# Designing a minibinder for RidA

The target is the enamine deaminase RidA from Chloroflexota.

Target sequence: MAKEYINPPDIAAPPVNLYNHVVKAGNTVYIAGQVPRGMDGKAAHPGDPEAQIRLVWANLEKAVKAAGGTLADIVKTTTYVVGTDTGAKIRPARQEMLPAEGRPTSTTVVVAGLADPDFLVEVEAIAVIGDN

Starting binder: SDDDGGGGGDDARMDKKMMKKLAKQAKPYLKNAPKIVREAFKEMQRIVKKGDFNFEYVAGLLVNLLKQAGRPDVAQKIEKQAQKYLKRRAARQ

Structure prediction before any mutation:
């Protein structure tokens, strides 16, 4: 099974080539954890988890589109949050951004911290691109 | 000002100068790149002109754009220059 390694040009690239944003293996797409980092390489919207999750979701959309899919093809998300109330703060934005049908499986975990102290949210995802 | 663990104003000024140098070297190889790559390069140049950016990530972006333009050889040369600069910047600490 051939693997495609994809780094969308409109998402901040990693500073070293330690990983790829997207790996497509057949019709399964693995998307690295997306963080609220702008093209300038800086954490965006510090202290604002709602704005951060919107940026993260925009990056997820760019990542899945680069693999030939859409947000509707996401079948699983894992969300990492910093702070015990962050999940509640991002829930309205997440509900707005989710498809009406075929919602992905979802795990949310409260963690002690993420790679940048200003990141309050990170989301990794798996998509399946089908013929339908 | 708050200590961010970096050199502050001096690093920002030198980072901007170095990224401008790298962008100038890369520009000829991006002229015929796909539209999404060319648009990302324009955004990168705007970010560099503004002068408020994380060098490691913007240099990584430039390297990725060159790879997508079919020039991994140029991308490697740019990456080596960026890494050498970062070592010099760290040594000033």
């Amino acid at each position: 099974m051939a693997k495609e390694y994809i780094n969308p040009p409109d998402i901040a690239a990693p500073p070293v080539n330690l990983y790829n944003h997207v790996v497509k293996a057949g019709n399964t797409v693995y998307i690295a954890g997306q963080v609220p980092r702008g093209m300038d390489g800086k954490a965006a919207h510090p202290g604002d988890p709602e704005a951060q999750i919107r940026l993260v979701w925009a990056n997820l959309e760019k990542a899945v589109k680069a693999a030939g899919g859409t947000l509707a093809d996401i079948v699983k998300t894992t969300t990492y949050v910093v702070g015990t109330d962050t999940g509640a703060k991002i829930r309205p934005a997440r509900q707005e951004m989710l498809p009406a049908e075929g919602r992905p499986t979802s795990t949310t975990v409260v963690v002690a911290g993420l790679a940048d102290p200003d990141f309050l949210v990170e989301v990794e995802a798996i998509a399946v691109i089908g013929d339908n | 000002s708050d200590d961010d663990g970096g050199g502050g104003g001096d690093d920002a000024r030198m980072d901007k100068k170095m990224m401008k140098k790298l962008a100038k070297q890369a520009k000829p190889y991006l002229k015929n790149a796909p539209k999404i790559v060319r648009e990302a390069f324009k955004e990168m140049q705007r970010i560099v002109k503004k002068g408020d950016f994380n060098f490691e990530y913007v240099a990584g972006l430039l390297v990725n754009l060159l790879k997508q333009a079919g020039r991994p050889d140029v991308a490697q040369k740019i990456e080596k220059q960026a890494q050498k600069y970062l070592k010099r910047r760290a040594a000033r600490q």

All structures and binding effects described here were computed, not measured.

## Contacts with target P15, K42 and P9

Carrying E56→P and K67→R, the binder formed a predicted interaction that about matched that of the reference, the best design so far and at this point the starting binder. Proline kept the glutamate's contact with target P15 and added a backbone hydrogen bond to target V16, while arginine, like lysine, only grazed target N17. The glutamate's charge seemed dispensable, but neither replacement was kept.

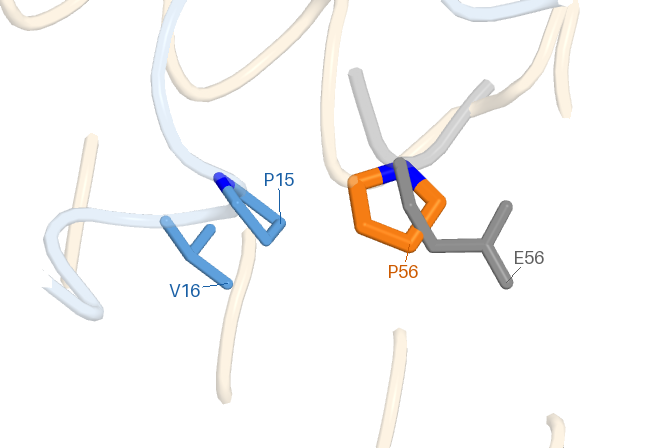
E56→P beside target P15 and V16, with the old side chain gray, the new one orange and target residues blue. Here and below, any dashes link polar atoms that lie close in one sampled model; the discussion ignores those that don't recur across predictions.

For the binder carrying I47→R, D52→E and E56→R, predicted association was heavily disfavored relative to the reference. No reliable complex emerged. Binder I47 had rested against target M39 and D40, and binder D52 had formed a salt bridge with target K42. A charged arginine may suit the methionine poorly, though its effect was not isolated.

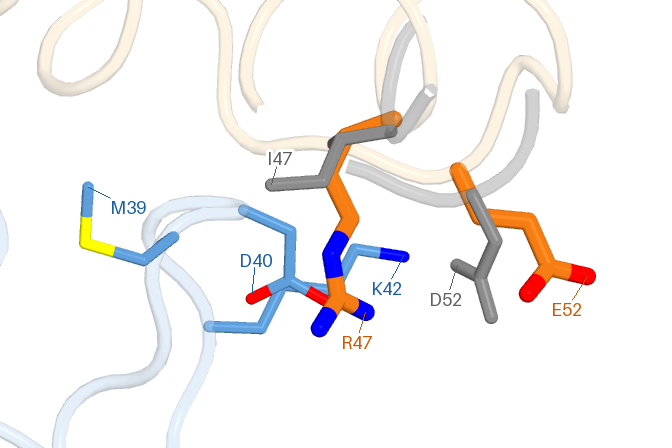
I47→R and D52→E with target M39, D40 and K42.

Given G6→D and I36→R, the binder was predicted to bind about as before, so the reference stayed. Binder position 6 had no steady contact either way. On helix 2, arginine preserved the isoleucine's contact with target P9 and added a salt bridge to target D10. Exposed salt bridges compete with water, which may explain the lack of gain.

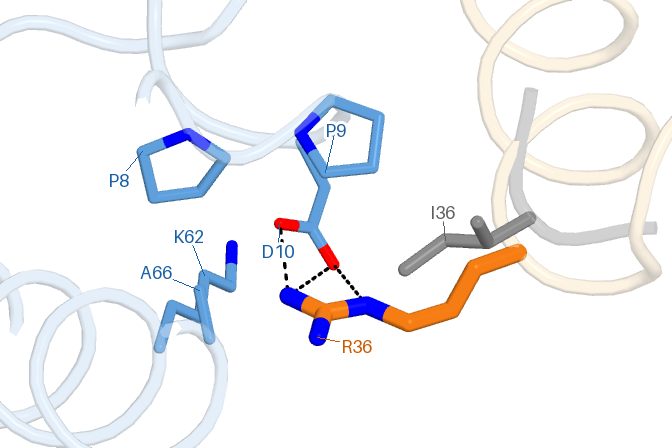
I36→R near target P8, P9 and D10.

## Helix 3 and the loop before it

With I36→G, N54→L and Y57→D, predicted binding came out far weaker than for the reference, and the binder could not be placed with confidence. Glycine removed a side chain that had covered target P9. Binder N54 had made a backbone hydrogen bond with target D40, and binder Y57 had lain against target P15, R37 and G41, hydrogen bonding to the arginine. Any of these changes could have mattered.

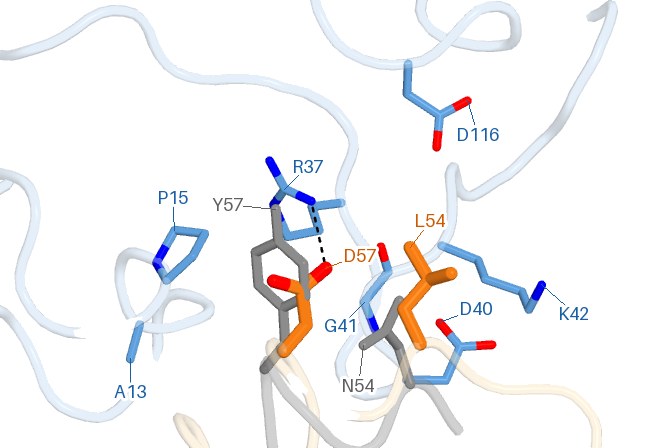
Y57→D and N54→L with target P15, R37, D40 and G41.

With D52→K, L61→Y and Q68→V introduced, predicted affinity fell. Lysine gave up the salt bridge to target K42, although tyrosine still met target M39 as leucine had. Valine, whose side chain cannot hydrogen bond, lost the glutamine's bond to the backbone of target N7 and its contact with target P9. Binder E56 also left target P15.

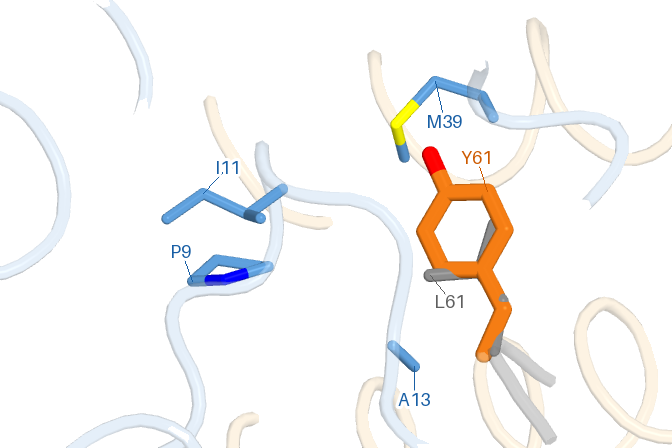
L61→Y among target P9, I11, A13 and M39.

The D52→H and E56→L variant probably bound about as strongly as the reference, which was retained. Histidine merely brushed target D40 and K42, while leucine kept the contact with target P15. The salt bridge was missing here too, suggesting that its loss alone did not explain the previous decline.

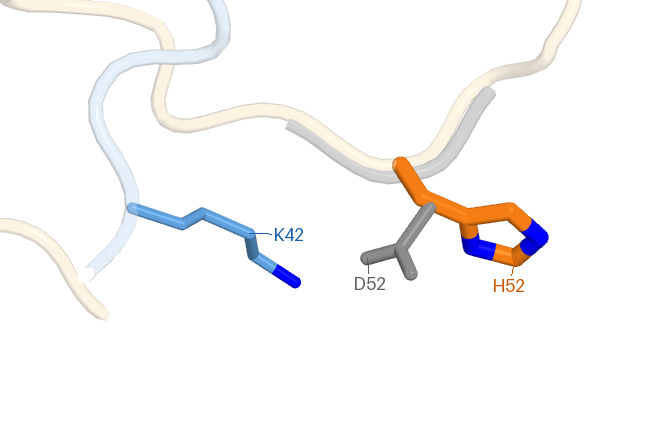
D52→H next to target K42.

Carrying V37→W, Y57→Q and N64→Y, the binder formed a much weaker predicted interaction than the reference. Binder V37 had sat just within reach of target P9, and binder N64 had hydrogen bonded to the backbone of target N7. Large rings may have crowded this stretch while position 57 lost its own ring, but no dependable structure was available to confirm it.

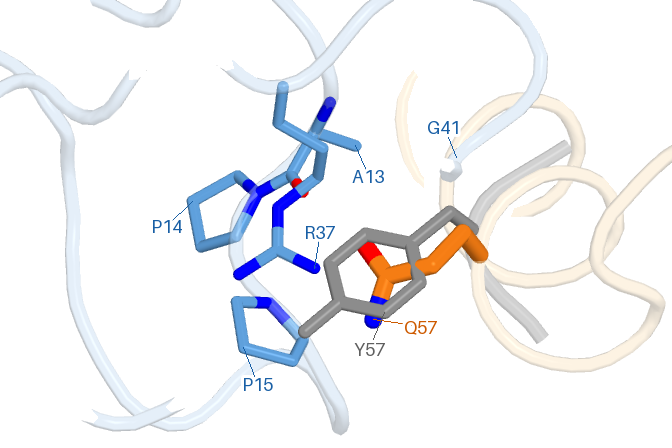
Y57→Q with target A13, P14, P15, R37 and G41.

For the binder carrying I36→F, N64→Q and K67→R, modelled association was strongly disfavored. Phenylalanine still touched target P9, glutamine hydrogen bonded to the backbone of target N7 and P8, and arginine had no steady contact. However, binder A40, L65 and Q68 all lost touch with target P9. The larger side chains may have displaced this proline, at a cost that extra hydrogen bonding could not repay.

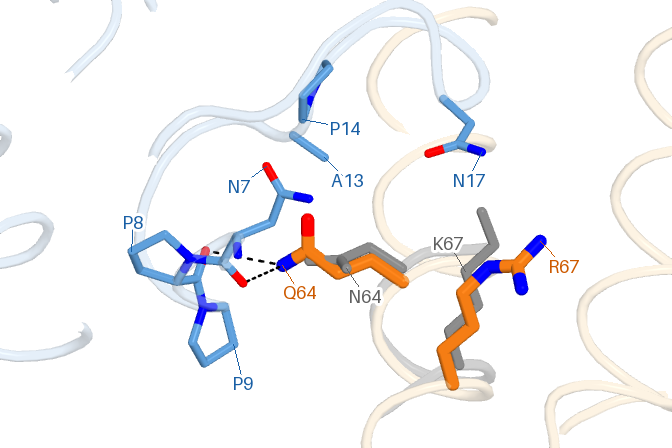
N64→Q and K67→R near target N7, P8, P9 and N17.

Given F53→G and Y57→H, the binder was predicted to bind far less readily. Histidine preserved the tyrosine's contacts, reached target P14 and added a hydrogen bond to the backbone of target A13. Glycine, though, scarcely reached target D40, which binder V58 also left, and the salt bridge to target K42 disappeared. Losing the phenylalanine plausibly loosened the binder's loop.

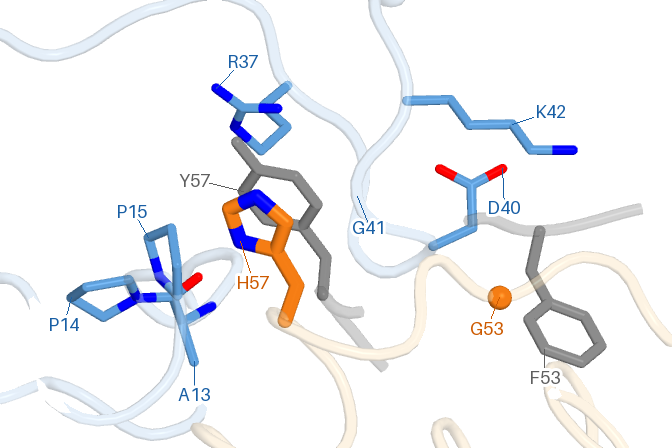
Y57→H and F53→G with target A13, P15, R37 and D40.

With Y57→F and L61→M, computed binding came out weaker than for the reference. Phenylalanine touched the same target residues as tyrosine but, lacking the hydroxyl, could not hydrogen bond to target R37. Methionine kept the contact with target M39. Either a wholly nonpolar residue at 57 or a more flexible one at 61 could have been responsible.

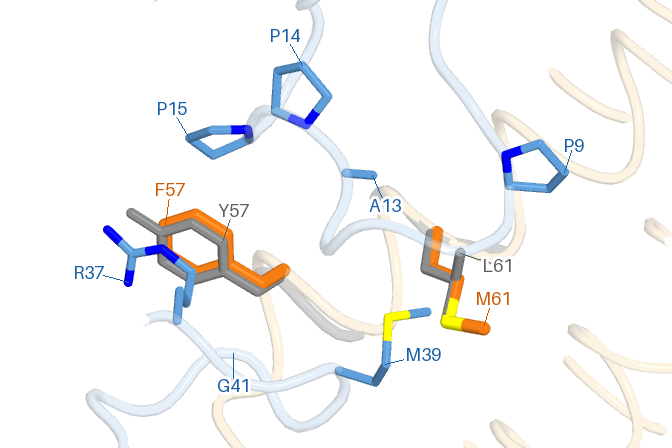
Y57→F and L61→M with target P15, R37, M39 and G41.

With F53→K and Y57→I introduced, predicted affinity fell sharply, leaving no trustworthy binding geometry. Lysine replaced the ring that had leaned on target D40, and isoleucine offered no polar group near target R37. Their separate effects were unresolved.

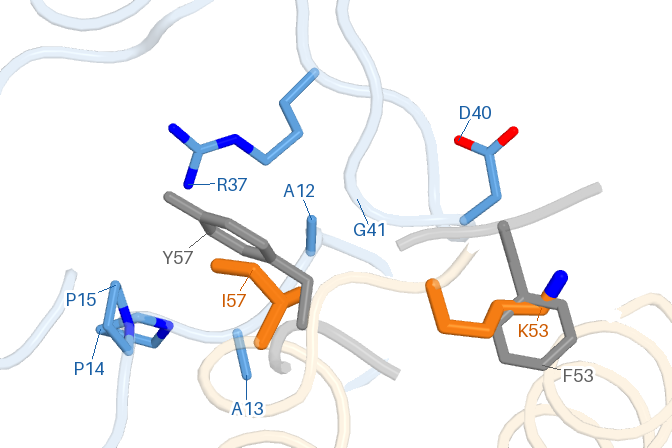
Y57→I and F53→K with target P15, R37, D40 and G41.

The V58→K and L61→F variant probably bound much less strongly, and its placement was uncertain. Binder V58 and L61 had fitted against target D40 and M39, respectively. Both replacements were larger, so crowding may have outweighed any attraction between lysine and aspartate.

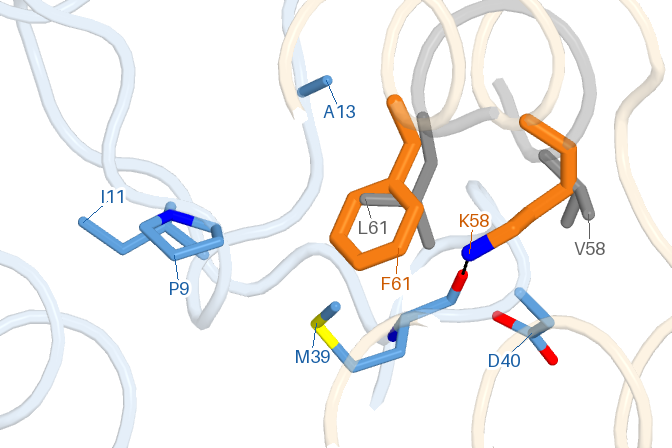
L61→F and V58→K near target M39 and D40.

## Helices 2 to 4 and the connecting loop

Carrying A40→S, Y57→N and Q83→L, the binder formed a stronger predicted interaction and became the new reference. Serine kept the alanine's contact with target P9 and hydrogen bonded to its backbone. Asparagine gave up target P15 and the bond to target R37, but stayed against target R37 and G41 and bonded to the backbone of target A13. On helix 4, leucine reached target N17, where glutamine had made no steady contact.

Elsewhere, binder E43 met target M39, and binder N54 and E56 gained hydrogen bonds to the backbone of target G41 and V16, respectively. Small polar side chains may suit these loops because their backbone offers hydrogen bond partners, but no single replacement could be credited.

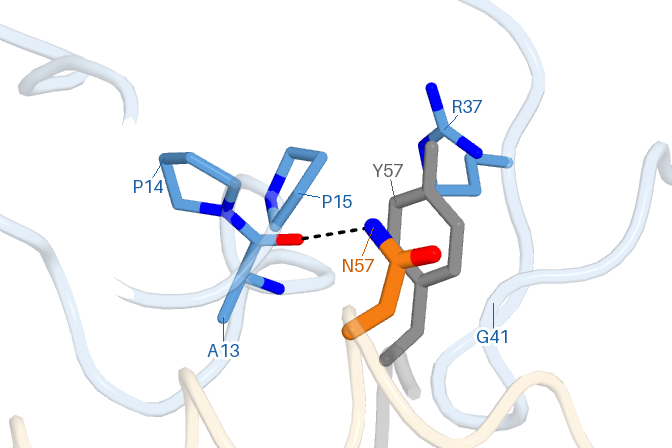
Y57→N with target A13, P14, P15, R37 and G41.

For the binder carrying I47→A and E79→F, predicted association was greatly disfavored relative to the new reference. Alanine still touched target D40 but fell short of target M39. Phenylalanine met target V16 instead of the glutamate's partner, target N17. Binder L83 also lost target N17, and binder N54 lost its bond to target G41. Both ends of the interface appeared disturbed.

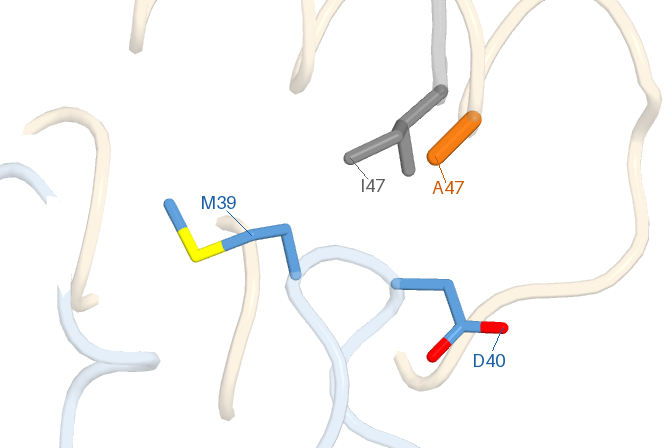
I47→A beside target M39 and D40.

Given Q68→N and I78→V, the binder was predicted to bind more readily, and this variant became the reference. The shorter amide kept both the hydrogen bond to the backbone of target N7 and the contact with target P9. Binder position 78 had no steady target contact before or after. Binder V37 now settled against target P9 as binder S40 eased away. The fit may have improved, but these contacts did not clearly explain the gain.

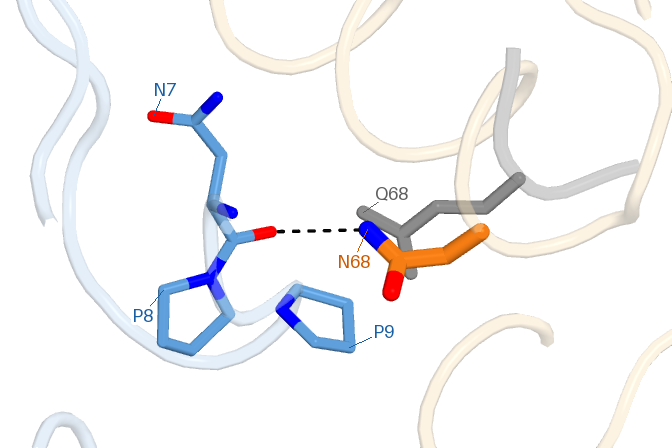
Q68→N with target N7, P8 and P9.

With F53→P and N54→D, predicted binding came out far weaker than for the reference. Proline still touched target D40. Aspartate kept the backbone bond to that residue but lost the hydrogen bond to target G41, and it took over the salt bridge to target K42 from binder D52. Binder N57 left target R37 and binder V58 left target D40, suggesting that the altered loop shifted helix 3.

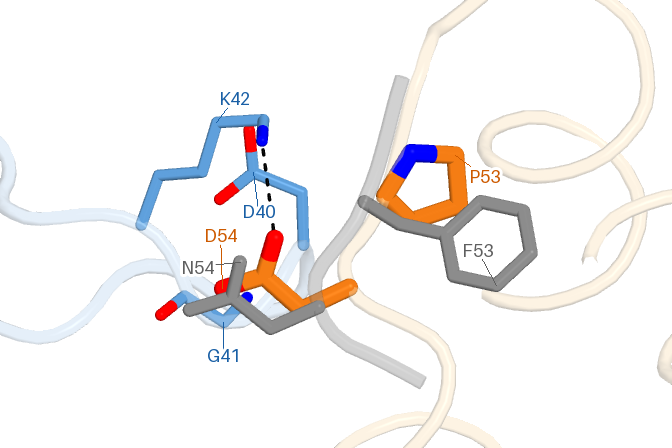
N54→D and F53→P with target D40, G41 and K42.

## The complete interface

The best design carried A40→S, Y57→N, Q68→N, I78→V and Q83→L. It was predicted to bind far better than the starting binder, with a confidently modelled interface.

Final binder: SDDDGGGGGDDARMDKKMMKKLAKQAKPYLKNAPKIVRESFKEMQRIVKKGDFNFENVAGLLVNLLKNAGRPDVAQKVEKQALKYLKRRAARQ

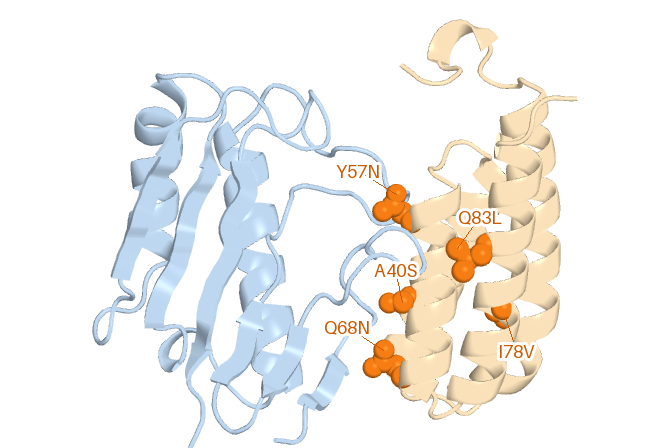
The final complex, with the target pale blue, the binder pale orange and side chains that differ from the start as orange spheres.

## What the target wants

The predictions favor a close fit to the target's loops, although every variant combined replacements, so preferences at single positions remain inferences.

Around target P9, they favor modest nonpolar side chains at binder I36, V37 and L65, with short polar ones at S40, N64 and N68. Along target M39 to G41, they favor keeping binder I47, F53, V58 and L61 hydrophobic and at their present sizes, with N54 bonding to the backbone. Binder position 57 appears to suit a side chain that can hydrogen bond, as asparagine did to target A13, and binder E79 and L83 cover target N17. Binder positions 52, 56 and 67 seem more tolerant.

The predictions argue against extra bulk near target P9 or M39, against shrinking binder I47 or replacing binder F53, and against adding hydrogen bonds or salt bridges at the expense of the surrounding fit.